A surface that mixes positive charge with bulky aromatic rings poses a double problem for a binder, which must cover the rings without stranding charged groups away from water. The crossover junction endodeoxyribonuclease RusA of Lactococcus phage r1t presents such a site, with lysines, an arginine and tryptophans crowded into a short helix and its flanking loops.

Target sequence: MKFEFEFELDKMPTTQQQKGIKKVKGKLQFYDRRGTNNYSLKAQLMKNKPKECFEKNVPLKLSVTFFYAIKQKKRWWQWKTSRPDLDNLMKNLQDYMTKLRYYSDDSQIVWLEAKKVNDEKNRIEIEITEV

Starting antibody Fv: VH: QVQLVQSGAEVKKPGSSVKVSCKASGGTFSKLALHWVRQAPGQGLEWMGEIDIKYGTIDYNQRFKGRVTITADESTSTAYMELSSLRSEDTAVYYCARFVNDREGSYIDIWGQGTLVTVSS VL: DIVMTQTPLSLSVTPGQPASISCRSSQSLLPPHGRTLLHWYLQKPGQSPQLLIYEISNRFSGVPDRFSGSGSGTDFTLKISRVEAEDVGVYYCMQNLGNPSTFGQGTKLEIK

Structure prediction before any mutation:
Amino acid sequence: MKFEFEFELDKMPTTQQQKGIKKVKGKLQFYDRRGTNNYSLKAQLMKNKPKECFEKNVPLKLSVTFFYAIKQKKRWWQWKTSRPDLDNLMKNLQDYMTKLRYYSDDSQIVWLEAKKVNDEKNRIEIEITEV
Amino acid sequence: QVQLVQSGAEVKKPGSSVKVSCKASGGTFSKLALHWVRQAPGQGLEWMGEIDIKYGTIDYNQRFKGRVTITADESTSTAYMELSSLRSEDTAVYYCARFVNDREGSYIDIWGQGTLVTVSS
Amino acid sequence: DIVMTQTPLSLSVTPGQPASISCRSSQSLLPPHGRTLLHWYLQKPGQSPQLLIYEISNRFSGVPDRFSGSGSGTDFTLKISRVEAEDVGVYYCMQNLGNPSTFGQGTKLEIK
Repeated sequence: MKFEFEFELDKMPTTQQQKGIKKVKGKLQFYDRRGTNNYSLKAQLMKNKPKECFEKNVPLKLSVTFFYAIKQKKRWWQWKTSRPDLDNLMKNLQDYMTKLRYYSDDSQIVWLEAKKVNDEKNRIEIEITEV
Repeated sequence: QVQLVQSGAEVKKPGSSVKVSCKASGGTFSKLALHWVRQAPGQGLEWMGEIDIKYGTIDYNQRFKGRVTITADESTSTAYMELSSLRSEDTAVYYCARFVNDREGSYIDIWGQGTLVTVSS
Repeated sequence: DIVMTQTPLSLSVTPGQPASISCRSSQSLLPPHGRTLLHWYLQKPGQSPQLLIYEISNRFSGVPDRFSGSGSGTDFTLKISRVEAEDVGVYYCMQNLGNPSTFGQGTKLEIK
């Protein structure tokens, strides 16, 4: 079974956790600002989720390309060599995909490929295949 | 299909300026990226600079810093390259050419016919 | 600047015989950016340059399959398996990875 899709984003997800402070019932509370920065990513992942989850214990390949918008046409489809770090982006993406039940367990991912590339528009391409 | 048609040959005196035009047709001008390349008689090709029309971004070969100005006029679908403070070594054929960069590849594919600029005494 | 050096600068070939043109860059063109932006152009007598090969080895649309490109890093080669009369002209390698983009000196191909 193979599942692939792509979607555009207004803003690419952040990889840094930021803690905000708000007052609830007269007490200070901390909240995770990362959630507000990743809203469009979660919505796109929910929209593109397949009806069927991959079977338990099936070995999976996950392949992801993060495209970051840049105005210089010469740089489109070239590697993005600046922050954010690719491993942090993948950790964030996989956390969402596991929570949204794209697969039963992230331990099923036996082959991981990830790329960070410049393009005209912010977008993410995702492919999940049975090995 | 995009076509690039350039202005005619020019004869100029040292110290003057020349402005070469490159009119695009058969496509959407605002989506073009254009490069300027020159060739002195019997010599090879030399890149002068580029413009991305959509974003208005311009880049110059530092060799020509301060002498080359690249512009575009969307209303006439025409790009321009102006070279100032002309010298005899600026005698060359000047080309405009289309730059493409997409999933399939990154290259220059369509060239104008060239414009001979002669700088003499 | 990245200097592109072609050898030979002139080549005289009997029709039907192979030809090979070398291009060497002063810096590695192995991409920090994902693509090796090394291209080959042919300028026929009295004409504008025309694209033959882009990104080392991809033939541009309409280019005969007797043309092929190869190489990596700093060393690149254009091959013509069987030279024909229409192949006469000056061949240029070009890189557009750096600023400025630069061309080789050219290789003039003639029929013997």

All structures and binding effects described here are computed, and none has been measured. Numbering is sequential along each chain. Binder residues are marked heavy or light, and all others belong to the target.

The first candidate, heavy D102T in CDR-H3, is predicted to be harmful relative to the starting design. The substitution exchanges a carboxylate for a small, neutral side chain. Neither version can be placed reliably on the target, so contacts offer no explanation.

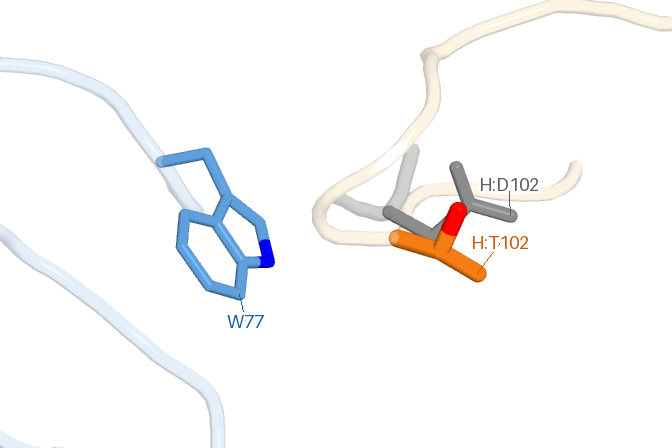
Heavy D102T is shown with target W77, with the old side chain in gray, the new one in orange and the target in blue. Each close-up shows one of several predicted models, with close polar atoms joined by dashes; the description keeps to bonds found in a majority of the models.

Light N99D, in CDR-L3, is also predicted to be deleterious. It adds a negative charge with little change in shape, but the binding geometry remains uncertain and the cause is unclear.

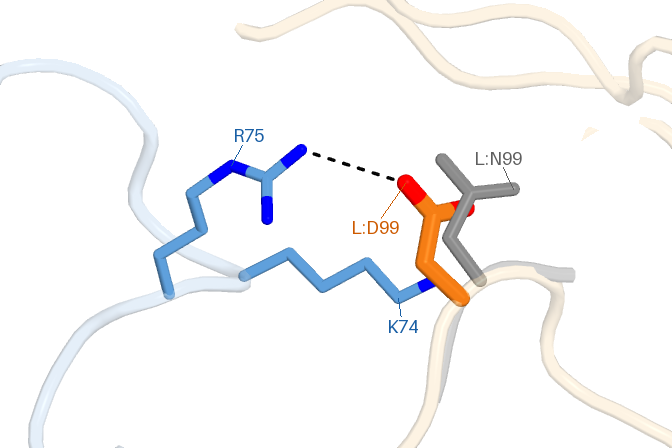
Light N99D is shown with target K74 and R75, with the old binder overlaid on the new pose.

Heavy N101W, in CDR-H3, is predicted to be harmful. A large indole replaces a small amide, again without a dependable model of the interface. The starting design remains the running best.

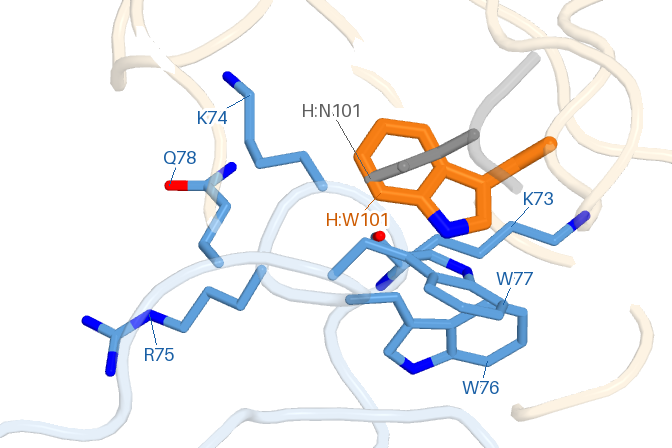
Heavy N101W is shown with target residues K73 through Q78.

A candidate combining heavy D102T with light H33F, L97W and N99D is predicted to be strongly beneficial, and it becomes the running best. The Fv now adopts a defined position. Light F33 in CDR-L1 rests against a hydrophobic patch formed by target F67, W77 and V117. In CDR-L3, light W97 lies against W79, and light D99 forms salt bridges with K74 and R75. Heavy T102 only grazes W77.

Matching rings to the nonpolar patch and an acid to the basic helix plausibly explains the gain, although no single substitution can be credited. Two of the four were unfavorable alone, so a poor individual result need not exclude a substitution from a good combination.

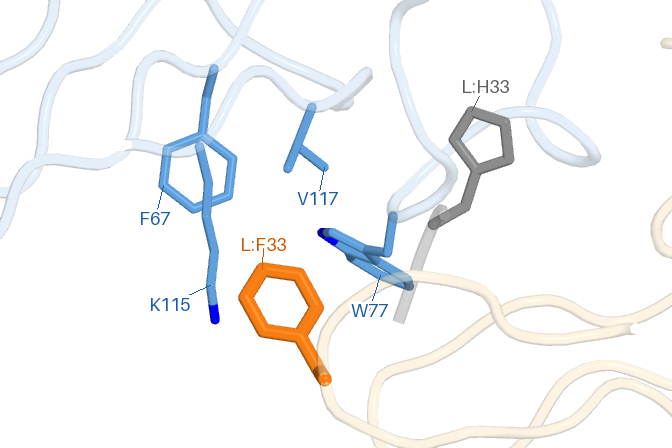
Light H33F is shown with target F67, W77, K115 and V117, with the old binder overlaid on the new pose.

On this background, heavy N101F is predicted to be severely deleterious. The asparagine hydrogen-bonds to the backbone of K73 and W76 and sits against W77, whereas the phenylalanine variant has no reliable placement. A phenyl ring cannot supply those bonds and may be too bulky so near the target backbone.

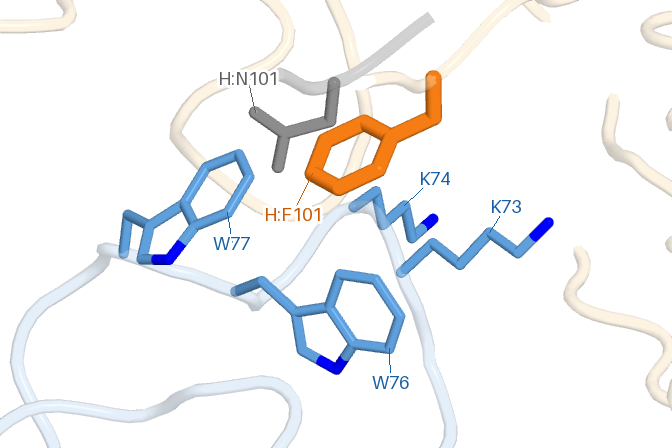
Heavy N101F is shown with target K73, K74, W76 and W77.

Heavy E50Q and R103I, together with light L30F and G98Q, are predicted to be harmful. In CDR-H2, heavy Q50 still touches K74 but lacks the glutamate's salt bridge to it and its hydrogen bond to Q72. Heavy I103 retains little of the arginine's contact with W77. Light F30 adds packing against W79 and light Q98 brushes R75, but these gains apparently fail to offset the losses, among which the charge pair is a likely contributor.

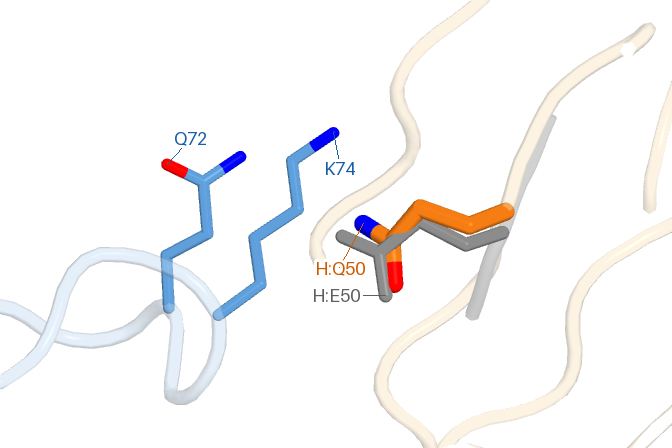
Heavy E50Q is shown with target Q72 and K74.

Heavy V100Y with light T36S, N96S and W97L is predicted to be neutral, leaving the running best unchanged. Heavy position 100 and light position 36 make no persistent target contact in either form, and light position 96 stays at the fringe of Q78. Light L97 only skims Q78 and W79, which suggests that the tryptophan's closer packing on W79 is dispensable in this combination.

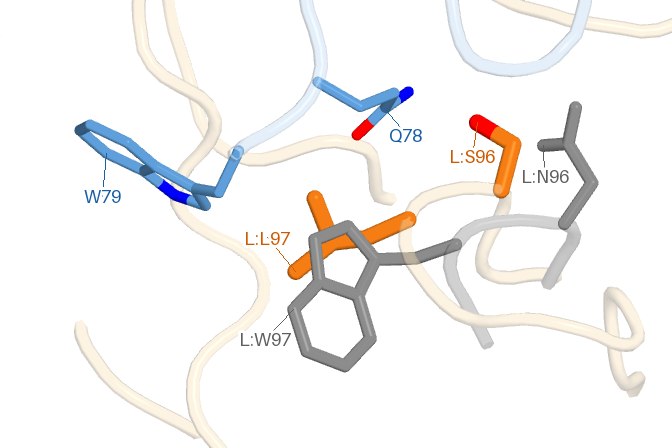
Light W97L and N96S are shown with target Q78 and W79.

Light P32A, in CDR-L1, is predicted to be harmless, with no gain to carry forward. The proline nestles among W77, Q78, W79 and V117, while alanine reaches only Q78 and W79. Contacts also shift in CDR-H2, where a new hydrogen bond from heavy Y55 to E120 may help balance the losses.

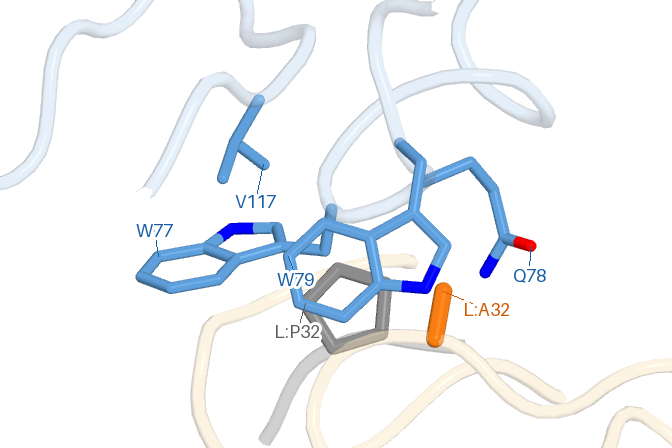
Light P32A is shown with target W77, Q78, W79 and V117.

The pairing of heavy V100H and light S101W is predicted to be helpful and becomes the running best. In CDR-L3, the serine has no lasting contact with the target, whereas the tryptophan lies against K74. An indole can cover the hydrocarbon portion of a lysine, which may account for the benefit. Heavy position 100 stays off the target, but an indirect contribution from the histidine cannot be excluded.

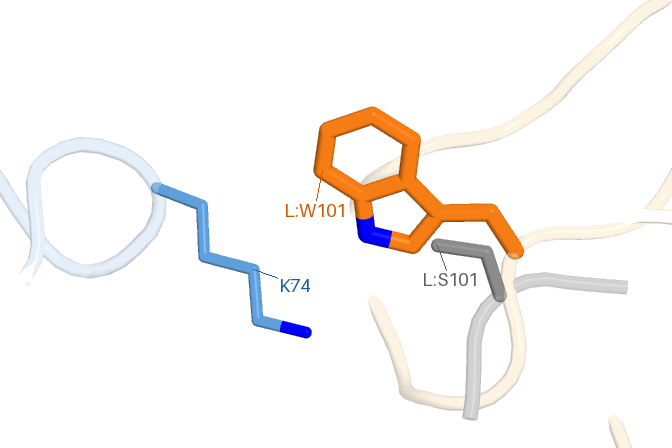
Light S101W is shown with target K74.

Heavy R103V with light P31F, W97N and W101D is predicted to be neutral and is not retained. Heavy V103 preserves packing against W77, and light F31 packs against W77 and Q78 where proline made only glancing contacts. Light position 97, by now just brushing Q78, does the same as asparagine. Light D101 trades ring packing for a salt bridge with K74, while heavy D59 loses its own bridge to that lysine, so the added acid may simply displace an existing partner.

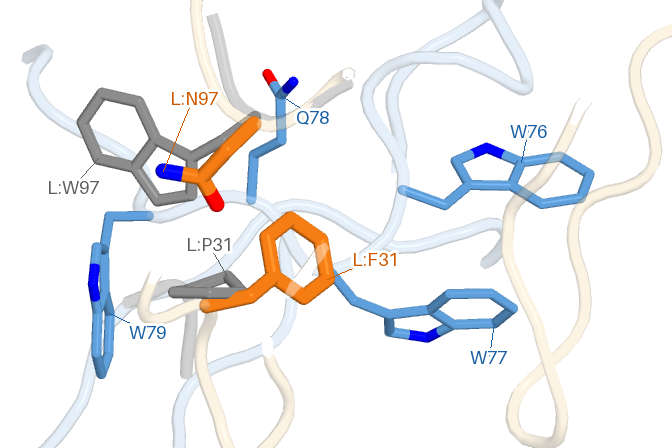
Light P31F and W97N are shown with target W76, W77, Q78 and W79.

Heavy T102L with light R35V is predicted to be very harmful. Heavy position 102 grazes W77 before and after, and light position 35 in CDR-L1 loses only a faint contact with the same ring. These direct contacts do not explain so large an effect. Nearby, heavy F99 and N101 lose their packing against K73, and heavy R103 against W77, suggesting that CDR-H3 shifts.

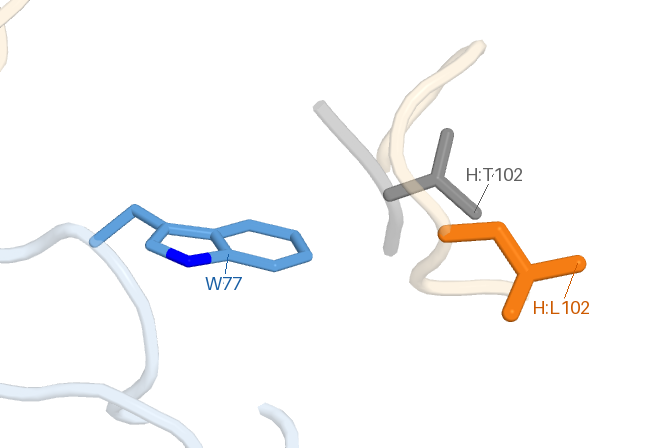
Heavy T102L is shown with target W77.

The candidate carrying heavy N101I and light R35F is predicted to be deleterious. Light F35 meets W77 more fully than the arginine does. Heavy I101 packs against K73 and W76 but gives up the asparagine's contact with W77 and its hydrogen bond to the K73 backbone. The two effects are not separated, although the result fits the earlier penalties for hydrophobic replacements of heavy N101.

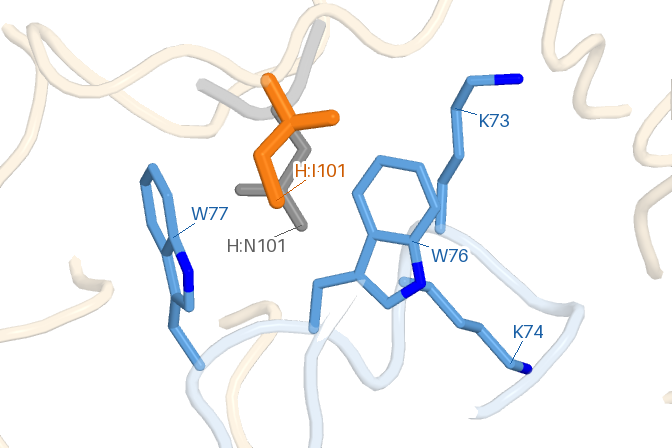
Heavy N101I is shown with target K73, K74, W76 and W77.

Light P31T is predicted to be beneficial and joins the running best. The proline skims W77 and W79, the threonine skims W77 and Q78, and neighboring light L30 loses a backbone hydrogen bond to W79. The contacts do not account for the improvement, though removing the proline may let CDR-L1 settle more comfortably.

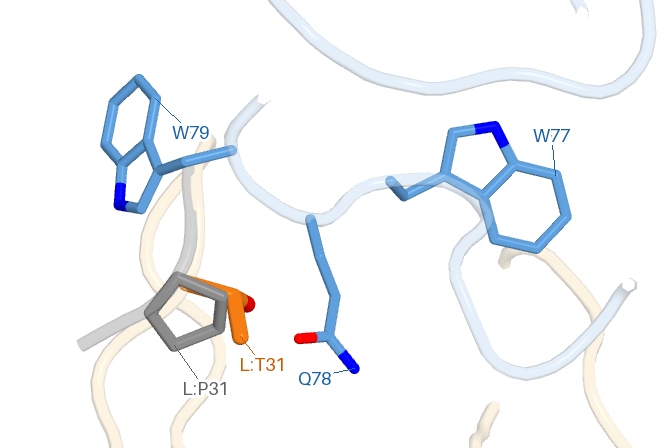
Light P31T is shown with target W77, Q78 and W79.

Heavy F99W combined with light P32S is predicted to be strongly deleterious. Either ring at heavy position 99 in CDR-H3 lies against K73 and K74. Light S32 makes a backbone hydrogen bond to W79 in place of the proline's broad packing, and heavy E50 and D52 lose hydrogen bonds to the target. Because alanine was tolerated at light position 32, the absence of proline alone seems an insufficient cause. The polarity of serine, the bulk of tryptophan, or both may be responsible.

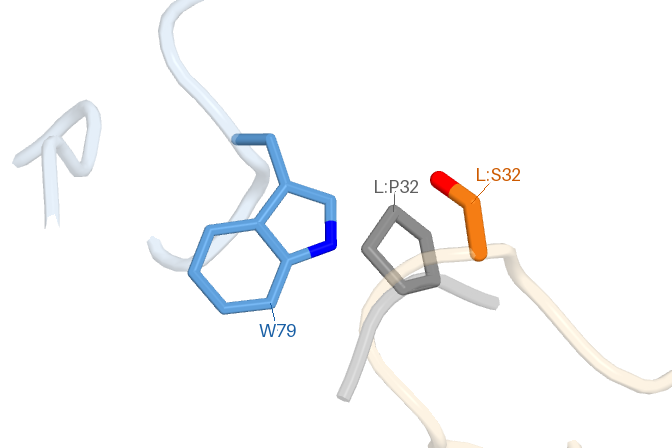
Light P32S is shown with target W79, with the old binder overlaid on the new pose.

Heavy R103L is predicted to be harmless, and the running best stands. Leucine maintains the contact with W77 and removes a positive charge near target R123. The lack of a gain suggests that this repulsion costs little.

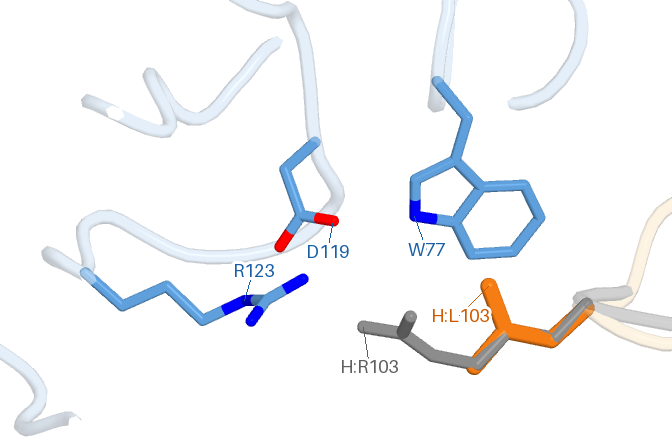
Heavy R103L is shown with target W77, D119 and R123.

Heavy K54Y with light N96T is predicted to be neutral and is not adopted. Heavy position 54 in CDR-H2 exchanges a marginal contact with E120 for one with K73, and light position 96 still only brushes Q78. Both appear peripheral, and the contacts gained and lost elsewhere may cancel.

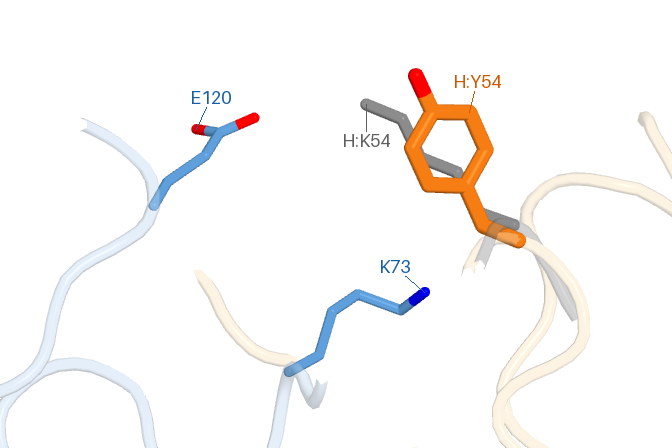
Heavy K54Y is shown with target K73 and E120.

The best design in the series carries heavy V100H and D102T with light P31T, H33F, L97W, N99D and S101W. It is predicted to be far better than the starting design, with moderate confidence in the modelled interface.

Final sequence: VH: QVQLVQSGAEVKKPGSSVKVSCKASGGTFSKLALHWVRQAPGQGLEWMGEIDIKYGTIDYNQRFKGRVTITADESTSTAYMELSSLRSEDTAVYYCARFHNTREGSYIDIWGQGTLVTVSS VL: DIVMTQTPLSLSVTPGQPASISCRSSQSLLTPFGRTLLHWYLQKPGQSPQLLIYEISNRFSGVPDRFSGSGSGTDFTLKISRVEAEDVGVYYCMQNWGDPWTFGQGTKLEIK

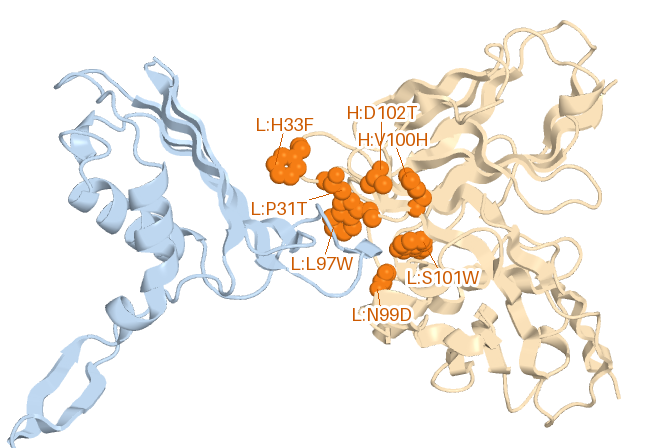
The whole final complex is shown with the target in pale blue, the binder in pale orange and the side chains that differ from the start as orange spheres.

The predictions favor a binder that meets the basic helix with both acids and rings. Heavy E50, heavy D59 and light D99 supply carboxylates around K74 and R75, while heavy F99 and light W101 pack against K74. A small amide is preferred at heavy position 101, where it can hydrogen-bond to the target backbone, as heavy D52 and T57 also do. The target's aromatic surface is best matched by nonpolar contact, with light F33 on F67 and V117, a compact residue at light position 32 against W79, and heavy Y55 on W76. Heavy position 103 accepts arginine or leucine against W77, and threonine is favored over proline at light position 31.

The clearest change to avoid is a large hydrophobic residue in place of heavy N101. Evidence from combined substitutions also argues against neutralizing heavy E50, pairing heavy F99W with light P32S, or pairing heavy T102L with light R35V, even though that last pair hardly contacts the target.